User: The target is the hemerythrin-like domain-containing protein from Leptospira.

Target sequence: MQTQVYKKQNEVLKRLVIELIRILRTDSVTNRVSEVLDILATVNAKLNEHLMTESSLILLELLPEEKLLGEEFEFCTKLNRNELKNRFRQYITMWSLPSLILERPSSFVNDSNEQMDWLYIRLQCEIEHLFPILNNSFVVSEKIG

Starting minibinder: MPSPPPTPEEVKRLFRKAKELFPDNPEQAREVLEEALEVMSNPERRKLLREVIEELEEAIRED

Folding the sequences together gives this model.
Amino acid sequence: MQTQVYKKQNEVLKRLVIELIRILRTDSVTNRVSEVLDILATVNAKLNEHLMTESSLILLELLPEEKLLGEEFEFCTKLNRNELKNRFRQYITMWSLPSLILERPSSFVNDSNEQMDWLYIRLQCEIEHLFPILNNSFVVSEKIG
Amino acid sequence: MPSPPPTPEEVKRLFRKAKELFPDNPEQAREVLEEALEVMSNPERRKLLREVIEELEEAIRED
Repeated sequence: MQTQVYKKQNEVLKRLVIELIRILRTDSVTNRVSEVLDILATVNAKLNEHLMTESSLILLELLPEEKLLGEEFEFCTKLNRNELKNRFRQYITMWSLPSLILERPSSFVNDSNEQMDWLYIRLQCEIEHLFPILNNSFVVSEKIG
Repeated sequence: MPSPPPTPEEVKRLFRKAKELFPDNPEQAREVLEEALEVMSNPERRKLLREVIEELEEAIRED
């Protein structure tokens, strides 16, 4: 139940990340500042919700069950949930003023690409390495442990 | 002094109890998670639990 919510949250976040990456690749980010900031606010809210869901699954499905964690799990969770939230919040706060984005668009694009790349890698890692462990009753076909 | 380690079901009850306590009783939830931490021996699992405890403490401070 909770694991299907987690998976759907992952899918939603990936779509938003892909949309942002597409916008950032265009030379027109300065024409879309308000749209980009709205999407970033949505990503921030959904990321926080998603990481709370992850914490709940860790509490209920991972920690009690004595499951093997493995090095891929450690790689995916190298930054803990608080560190991920704080990192993204700091980035959002830095660029919270549209005038700063208009003044320094190349810096915004560079910072934004770094954040989107990291987030996408984390989200992909979740599906490949975390979700199978958190979802005892379901094994993804490309992953046989 | 050494008692048998708690069963997975006993540990799972502590985590579920903490989750149910959090909305209204965050300090009690933290205490239950600290209790779970005391009985766990796996370093990686202890690290994960400490992270969850830190998340709970941060939520308490925001109130």

Reply: All effects on binding described here, like the structures behind them, are computed predictions rather than laboratory measurements.

User: What does the binder mutation K19G do?

Reply: It brings a predicted gain and becomes the working design. K19, in the binder's first helix, rests against target L60, whereas glycine only grazes L59 and L60. Removing the side chain probably lets the helix settle closer: binder F22 now meets target S55 and L59, and binder P23 reaches target M52.

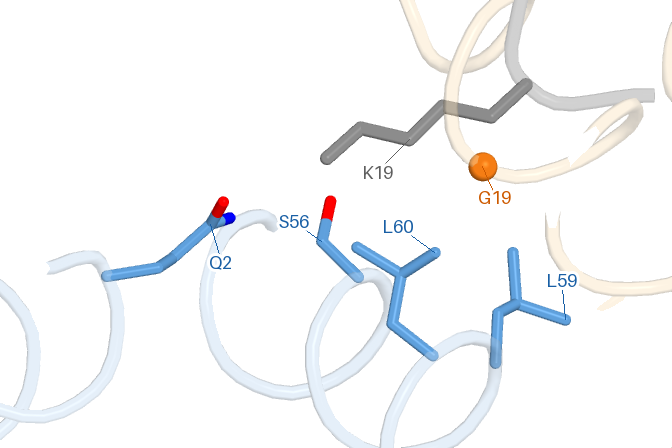
K19G is shown with the old residue in gray, the new in orange, and target Q2, S56, L59 and L60 in blue. Only one of the repeated predictions is pictured each time, with dashes for its possible hydrogen bonds; the text counts only contacts that most of the models share.

User: What about L33R, in the second helix?

Reply: The predicted loss is large, so L33 stays. The leucine lies against target L59, and with arginine the binder has no reliable placement. A charge is probably hard to accommodate against that hydrophobic side chain.

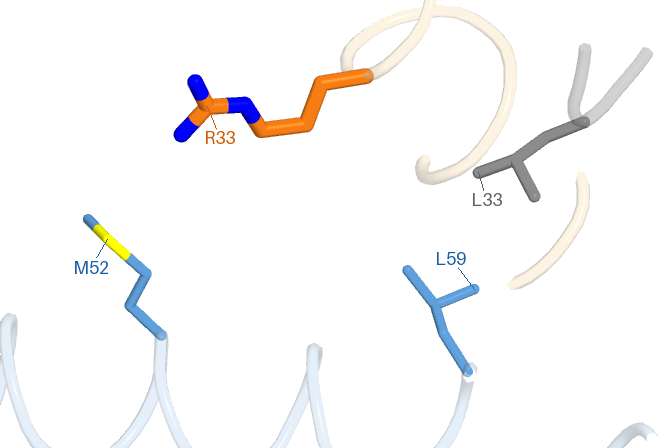
L33R is overlaid on the earlier pose, beside target M52 and L59.

User: And E44R, in the third helix?

Reply: Predicted binding is essentially unchanged, and E44 remains. Arginine removes a like-charge pairing with target E74, touches target L68 and E71, and hydrogen-bonds to the L69 backbone. Binder R45 loses its bond to the target L62 backbone, however, so the changes may cancel.

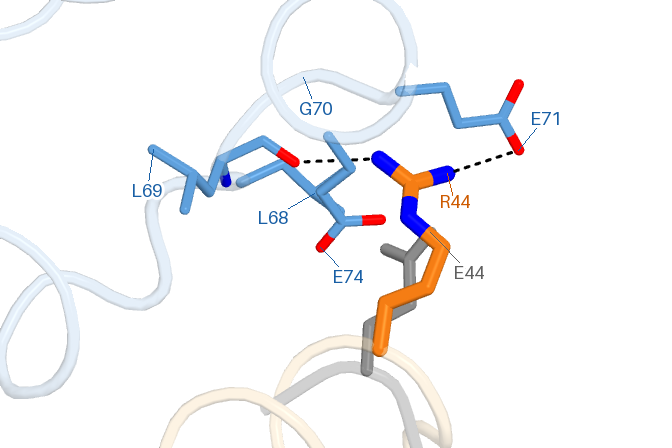
E44R appears with target L68, L69, E71 and E74.

User: How does E51A/E55W fare?

Reply: It gives a large predicted loss and is dropped. Both third-helix glutamates form salt bridges with target R81, and E55 also hydrogen-bonds to target S55. The variant cannot be positioned with confidence. Lost charge pairing or tryptophan's bulk could be responsible, but this step cannot separate them.

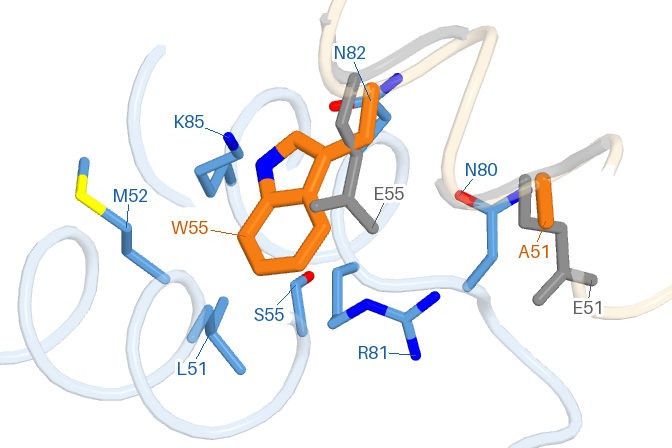
E51A/E55W is laid onto the earlier pose, near target S55, N80, R81 and N82.

User: What happens with V52F?

Reply: A large predicted gain puts it into the working design. Valine, in the third helix, touches only target L59, while phenylalanine spans S55, I58, L59 and L63. The ring appears to fill a mostly hydrophobic patch that valine is too small to cover.

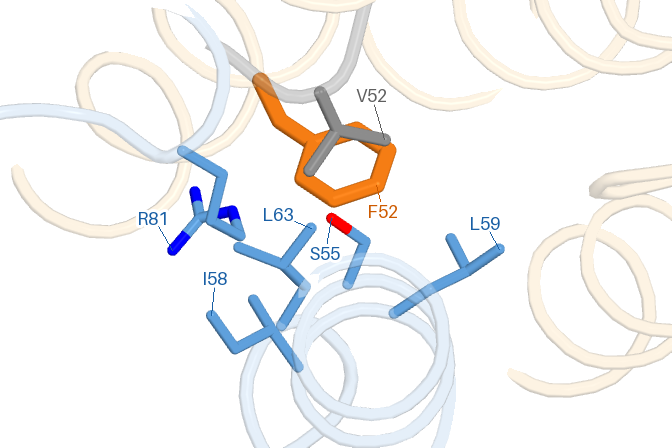
V52F is shown among target S55, I58, L59, L63 and R81.

User: And F15L, in the first helix?

Reply: That is a large predicted loss, so F15 stays at this step. Leucine keeps target L63 and P64 but no longer reaches L59, and binder F52 loses target I58 and L63. The smaller side chain may loosen the shared hydrophobic cluster.

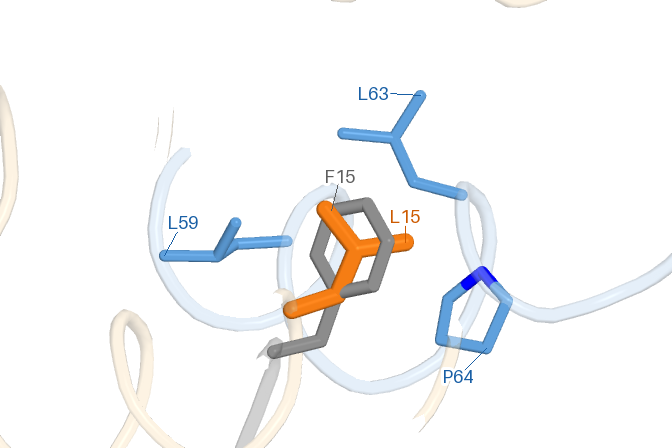
F15L appears beside target L59, L63 and P64.

User: What does K12N/P23I do?

Reply: The pair yields a predicted gain, and both first-helix mutations carry forward. Position 12 trades a salt bridge with target E65 for contact with target P64 and a hydrogen bond to its backbone. I23 keeps target M52 and adds S56. The binder also shifts, bringing its R16 onto target P64 and its G19 backbone into a hydrogen bond with target S56. Neither mutation can be credited alone.

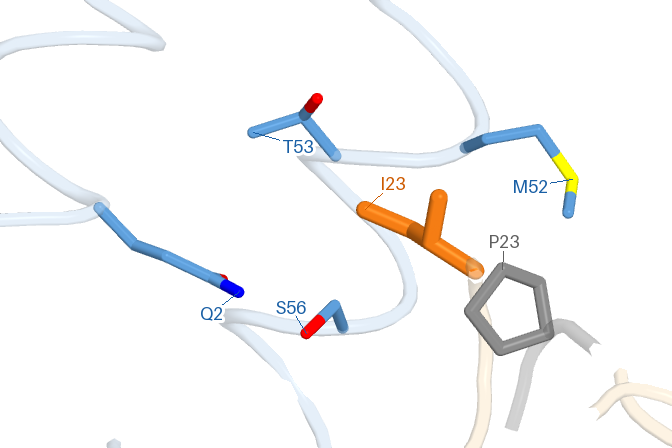
P23I is shown with target Q2, M52, T53 and S56.

User: How about R16M?

Reply: A large loss is predicted, and R16 is kept. This first-helix arginine leans on target P64, and with methionine no dependable binding arrangement emerges. That contact alone does not explain so large an effect.

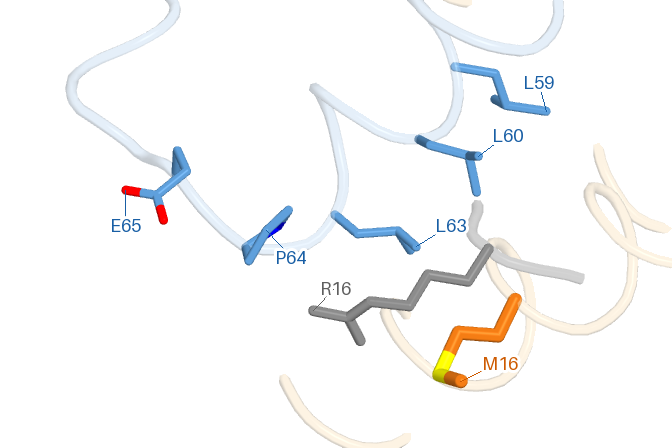
R16M appears near target L60, L63, P64 and E65.

User: What does F15L do in the current working design?

Reply: This time predicted binding holds about level, though the mutation is not adopted. Leucine again gives up target L59 and keeps L63, but binder F52 loses no contacts and binder E51 gains a salt bridge with target R81. The shifted pose may make the ring at 15 less important.

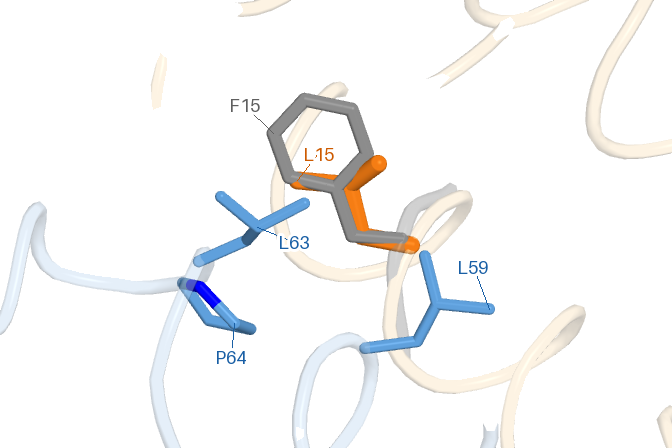
F15L is drawn with target L59, L63 and P64.

User: And N12F?

Reply: It causes a large predicted loss, so N12 remains. Phenylalanine still touches target P64, but its side chain cannot hydrogen-bond to the backbone there, and binder E51 loses target N80. A small polar group seems to suit this spot better than a bulky ring.

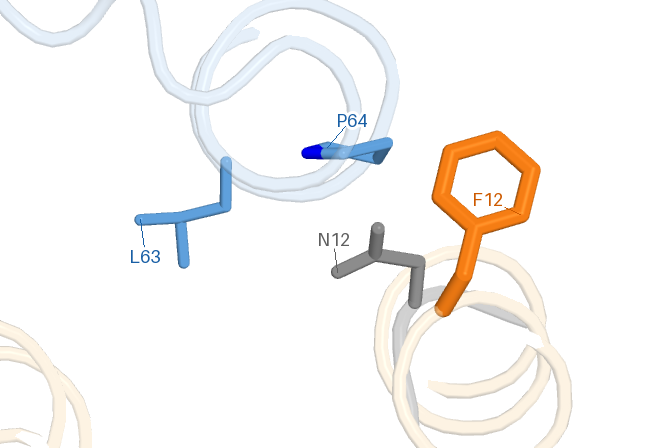
N12F is shown beside target L63 and P64.

User: What comes of I23L?

Reply: There is no appreciable predicted change, and I23 stays. Leucine holds on to target M52 while letting go of S56, which suggests that this S56 contact matters little.

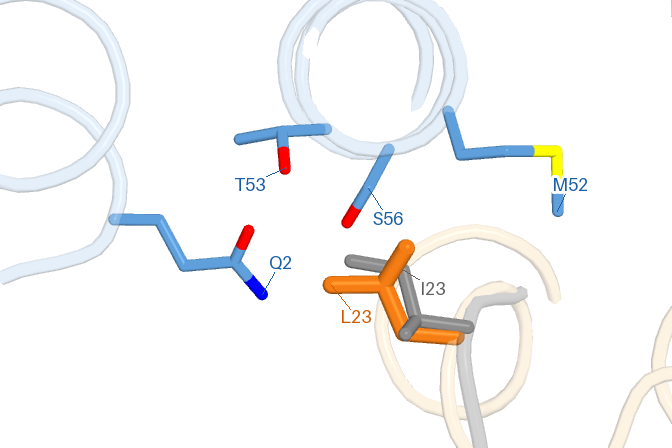
I23L appears with target Q2, M52, T53 and S56.

User: What about R16L?

Reply: The result is a large predicted loss, and it is discarded. Arginine's contact with target P64 gives way to an uncertain placement of the whole binder. Since methionine does the same, arginine's charge or polar tip may matter, although the contacts do not show how.

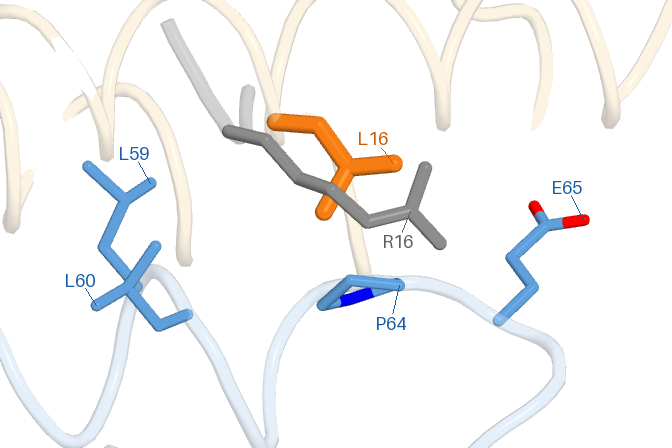
R16L is drawn near target L59, L60, P64 and E65.

User: How does F15L/E20R/E55M/A59V turn out?

Reply: Together they produce a predicted gain, and all four enter the working design. In the third helix, M55 gives up glutamate's hydrogen bond to target S55 and salt bridges to target R81 and K85, and nestles against target L51, M52, R81 and N82. V59 makes fuller contact with target M52 than alanine does, and binder E51 now pairs with target R81. In the first helix, L15 keeps only target L63, and position 20 still just brushes target L60. Better hydrophobic coverage around target M52 is a plausible cause, but this step isolates no mutation.

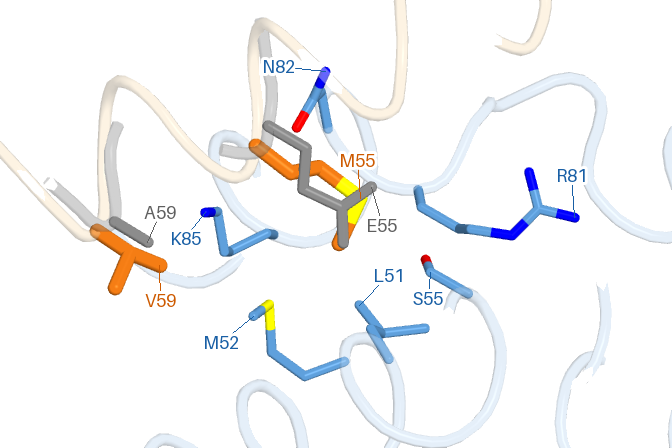
E55M/A59V is shown with target L51, M52, S55, R81, N82 and K85.

User: What if G19K restores the original lysine?

Reply: A large predicted loss follows, so G19 stays. Its backbone hydrogen-bonds to target S56, and the lysine variant finds no convincing fit. The starting design accommodates lysine, but the helix now probably sits too close to leave room for it.

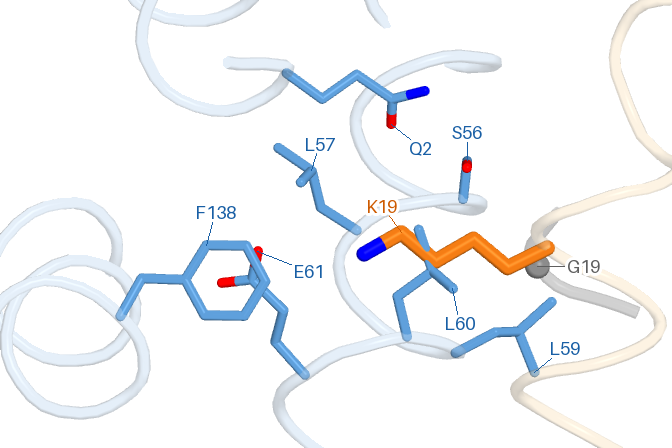
G19K is superimposed on the earlier pose, among target S56, L57, L59 and L60.

User: And N12Q/L15K/F22I/L48S?

Reply: This set is rejected with a large predicted loss. Beforehand, N12 touches target P64, binder L15 and L48 both meet target L63, and F22 covers target M52, S55, S56 and L59. Afterwards, the complex is too uncertain to describe. Placing charged and polar groups by target L63 may hurt, as may removing the ring, but the blame cannot be divided.

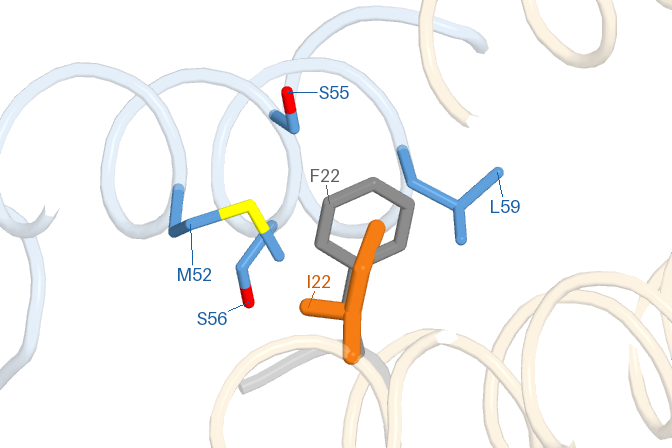
F22I appears with target M52, S55, S56 and L59.

User: What does R20K do?

Reply: It is about neutral in the predictions, and R20 remains. Lysine lies more fully against target L60, and binder I23 regains target S56. The charge is the same, and the added contacts apparently contribute little.

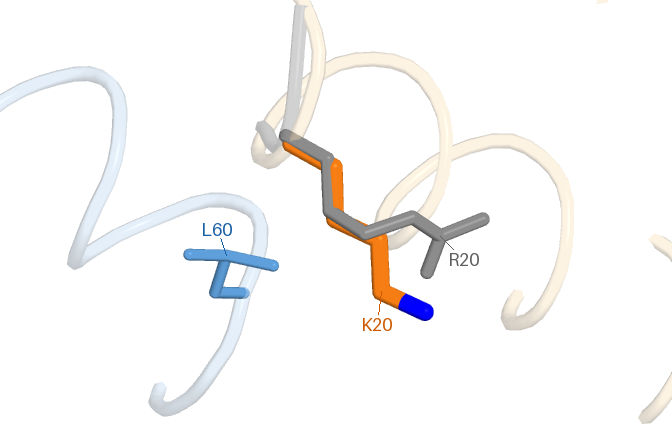
R20K is shown next to target L60.

User: How about G19V/R20M?

Reply: The pair shows a large predicted loss and is not kept. V19 touches target S56, L59 and L60 but lacks glycine's backbone hydrogen bond, while M20 makes no consistent contact. Binder F22 loses target S55 and S56, and binder R16 moves from target P64 to L60. Valine may wedge the helix away, in line with G19K, though R20M could contribute.

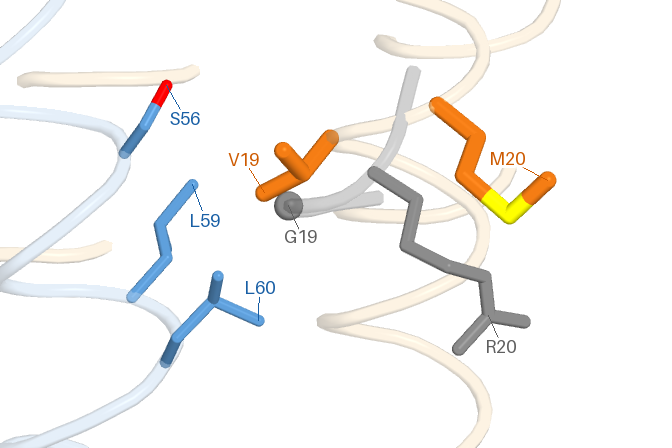
G19V/R20M is drawn with target S56, L59 and L60.

User: And I23Y?

Reply: It registers a predicted loss, leaving I23 in place. Tyrosine keeps target M52 and adds hydrogen bonds to target T53 and the E49 backbone. Meanwhile, binder F22 loses target S56 and binder L48 loses target L63. Fitting the larger ring may disturb packing more than the new bonds repay.

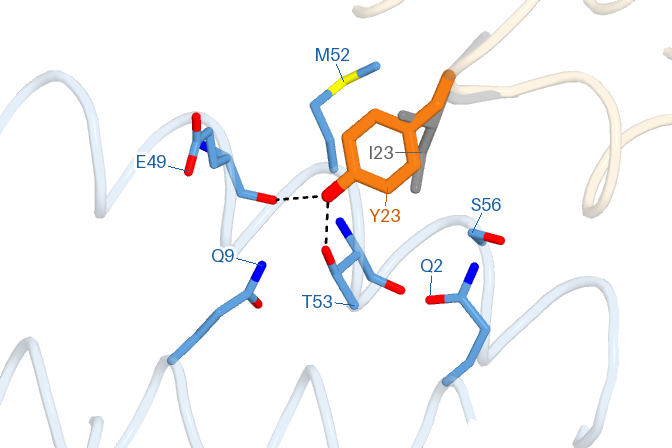
I23Y appears among target E49, M52, T53 and S56.

User: Which design is best overall?

Reply: The working design carrying K12N/F15L/K19G/E20R/P23I/V52F/E55M/A59V, which has a confidently modelled interface and a large predicted gain over the start.

Its sequence: MPSPPPTPEEVNRLLRKAGRLFIDNPEQAREVLEEALEVMSNPERRKLLREFIEMLEEVIRED

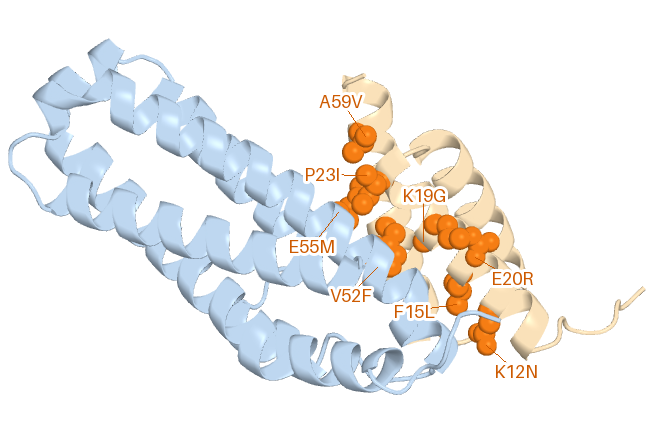
The final complex shows the target in pale blue and the binder in pale orange, with side chains that differ from the start as orange spheres.

User: What does this target want from a binder?

Reply: The predictions favor hydrophobic coverage of the target's helical surface at M52, I58, L59 and L63. An aromatic ring at binder position 52 has the clearest support. Around it, binder F22 and L33 meet target L59, binder L15 and L48 meet target L63, and binder I23, M55 and V59 surround target M52. They also favor glycine at binder 19, close against target S56, with asparagine at 12 and arginine at 16 beside target P64.

Polar partners line the edge of the modelled interface: binder E51 pairs with target R81, binder E54 with target N82, binder E58 with target K85 and R89, and binder E62 with target R89. None of these glutamates is tested alone.

On the binder, the predictions argue against charge at 33, a side chain at 19, hydrophobic replacements at 16, and aromatic rings at 12 or 23. Extra contacts do not guarantee a predicted gain, and as F15L shows, a mutation's effect can depend on the design around it.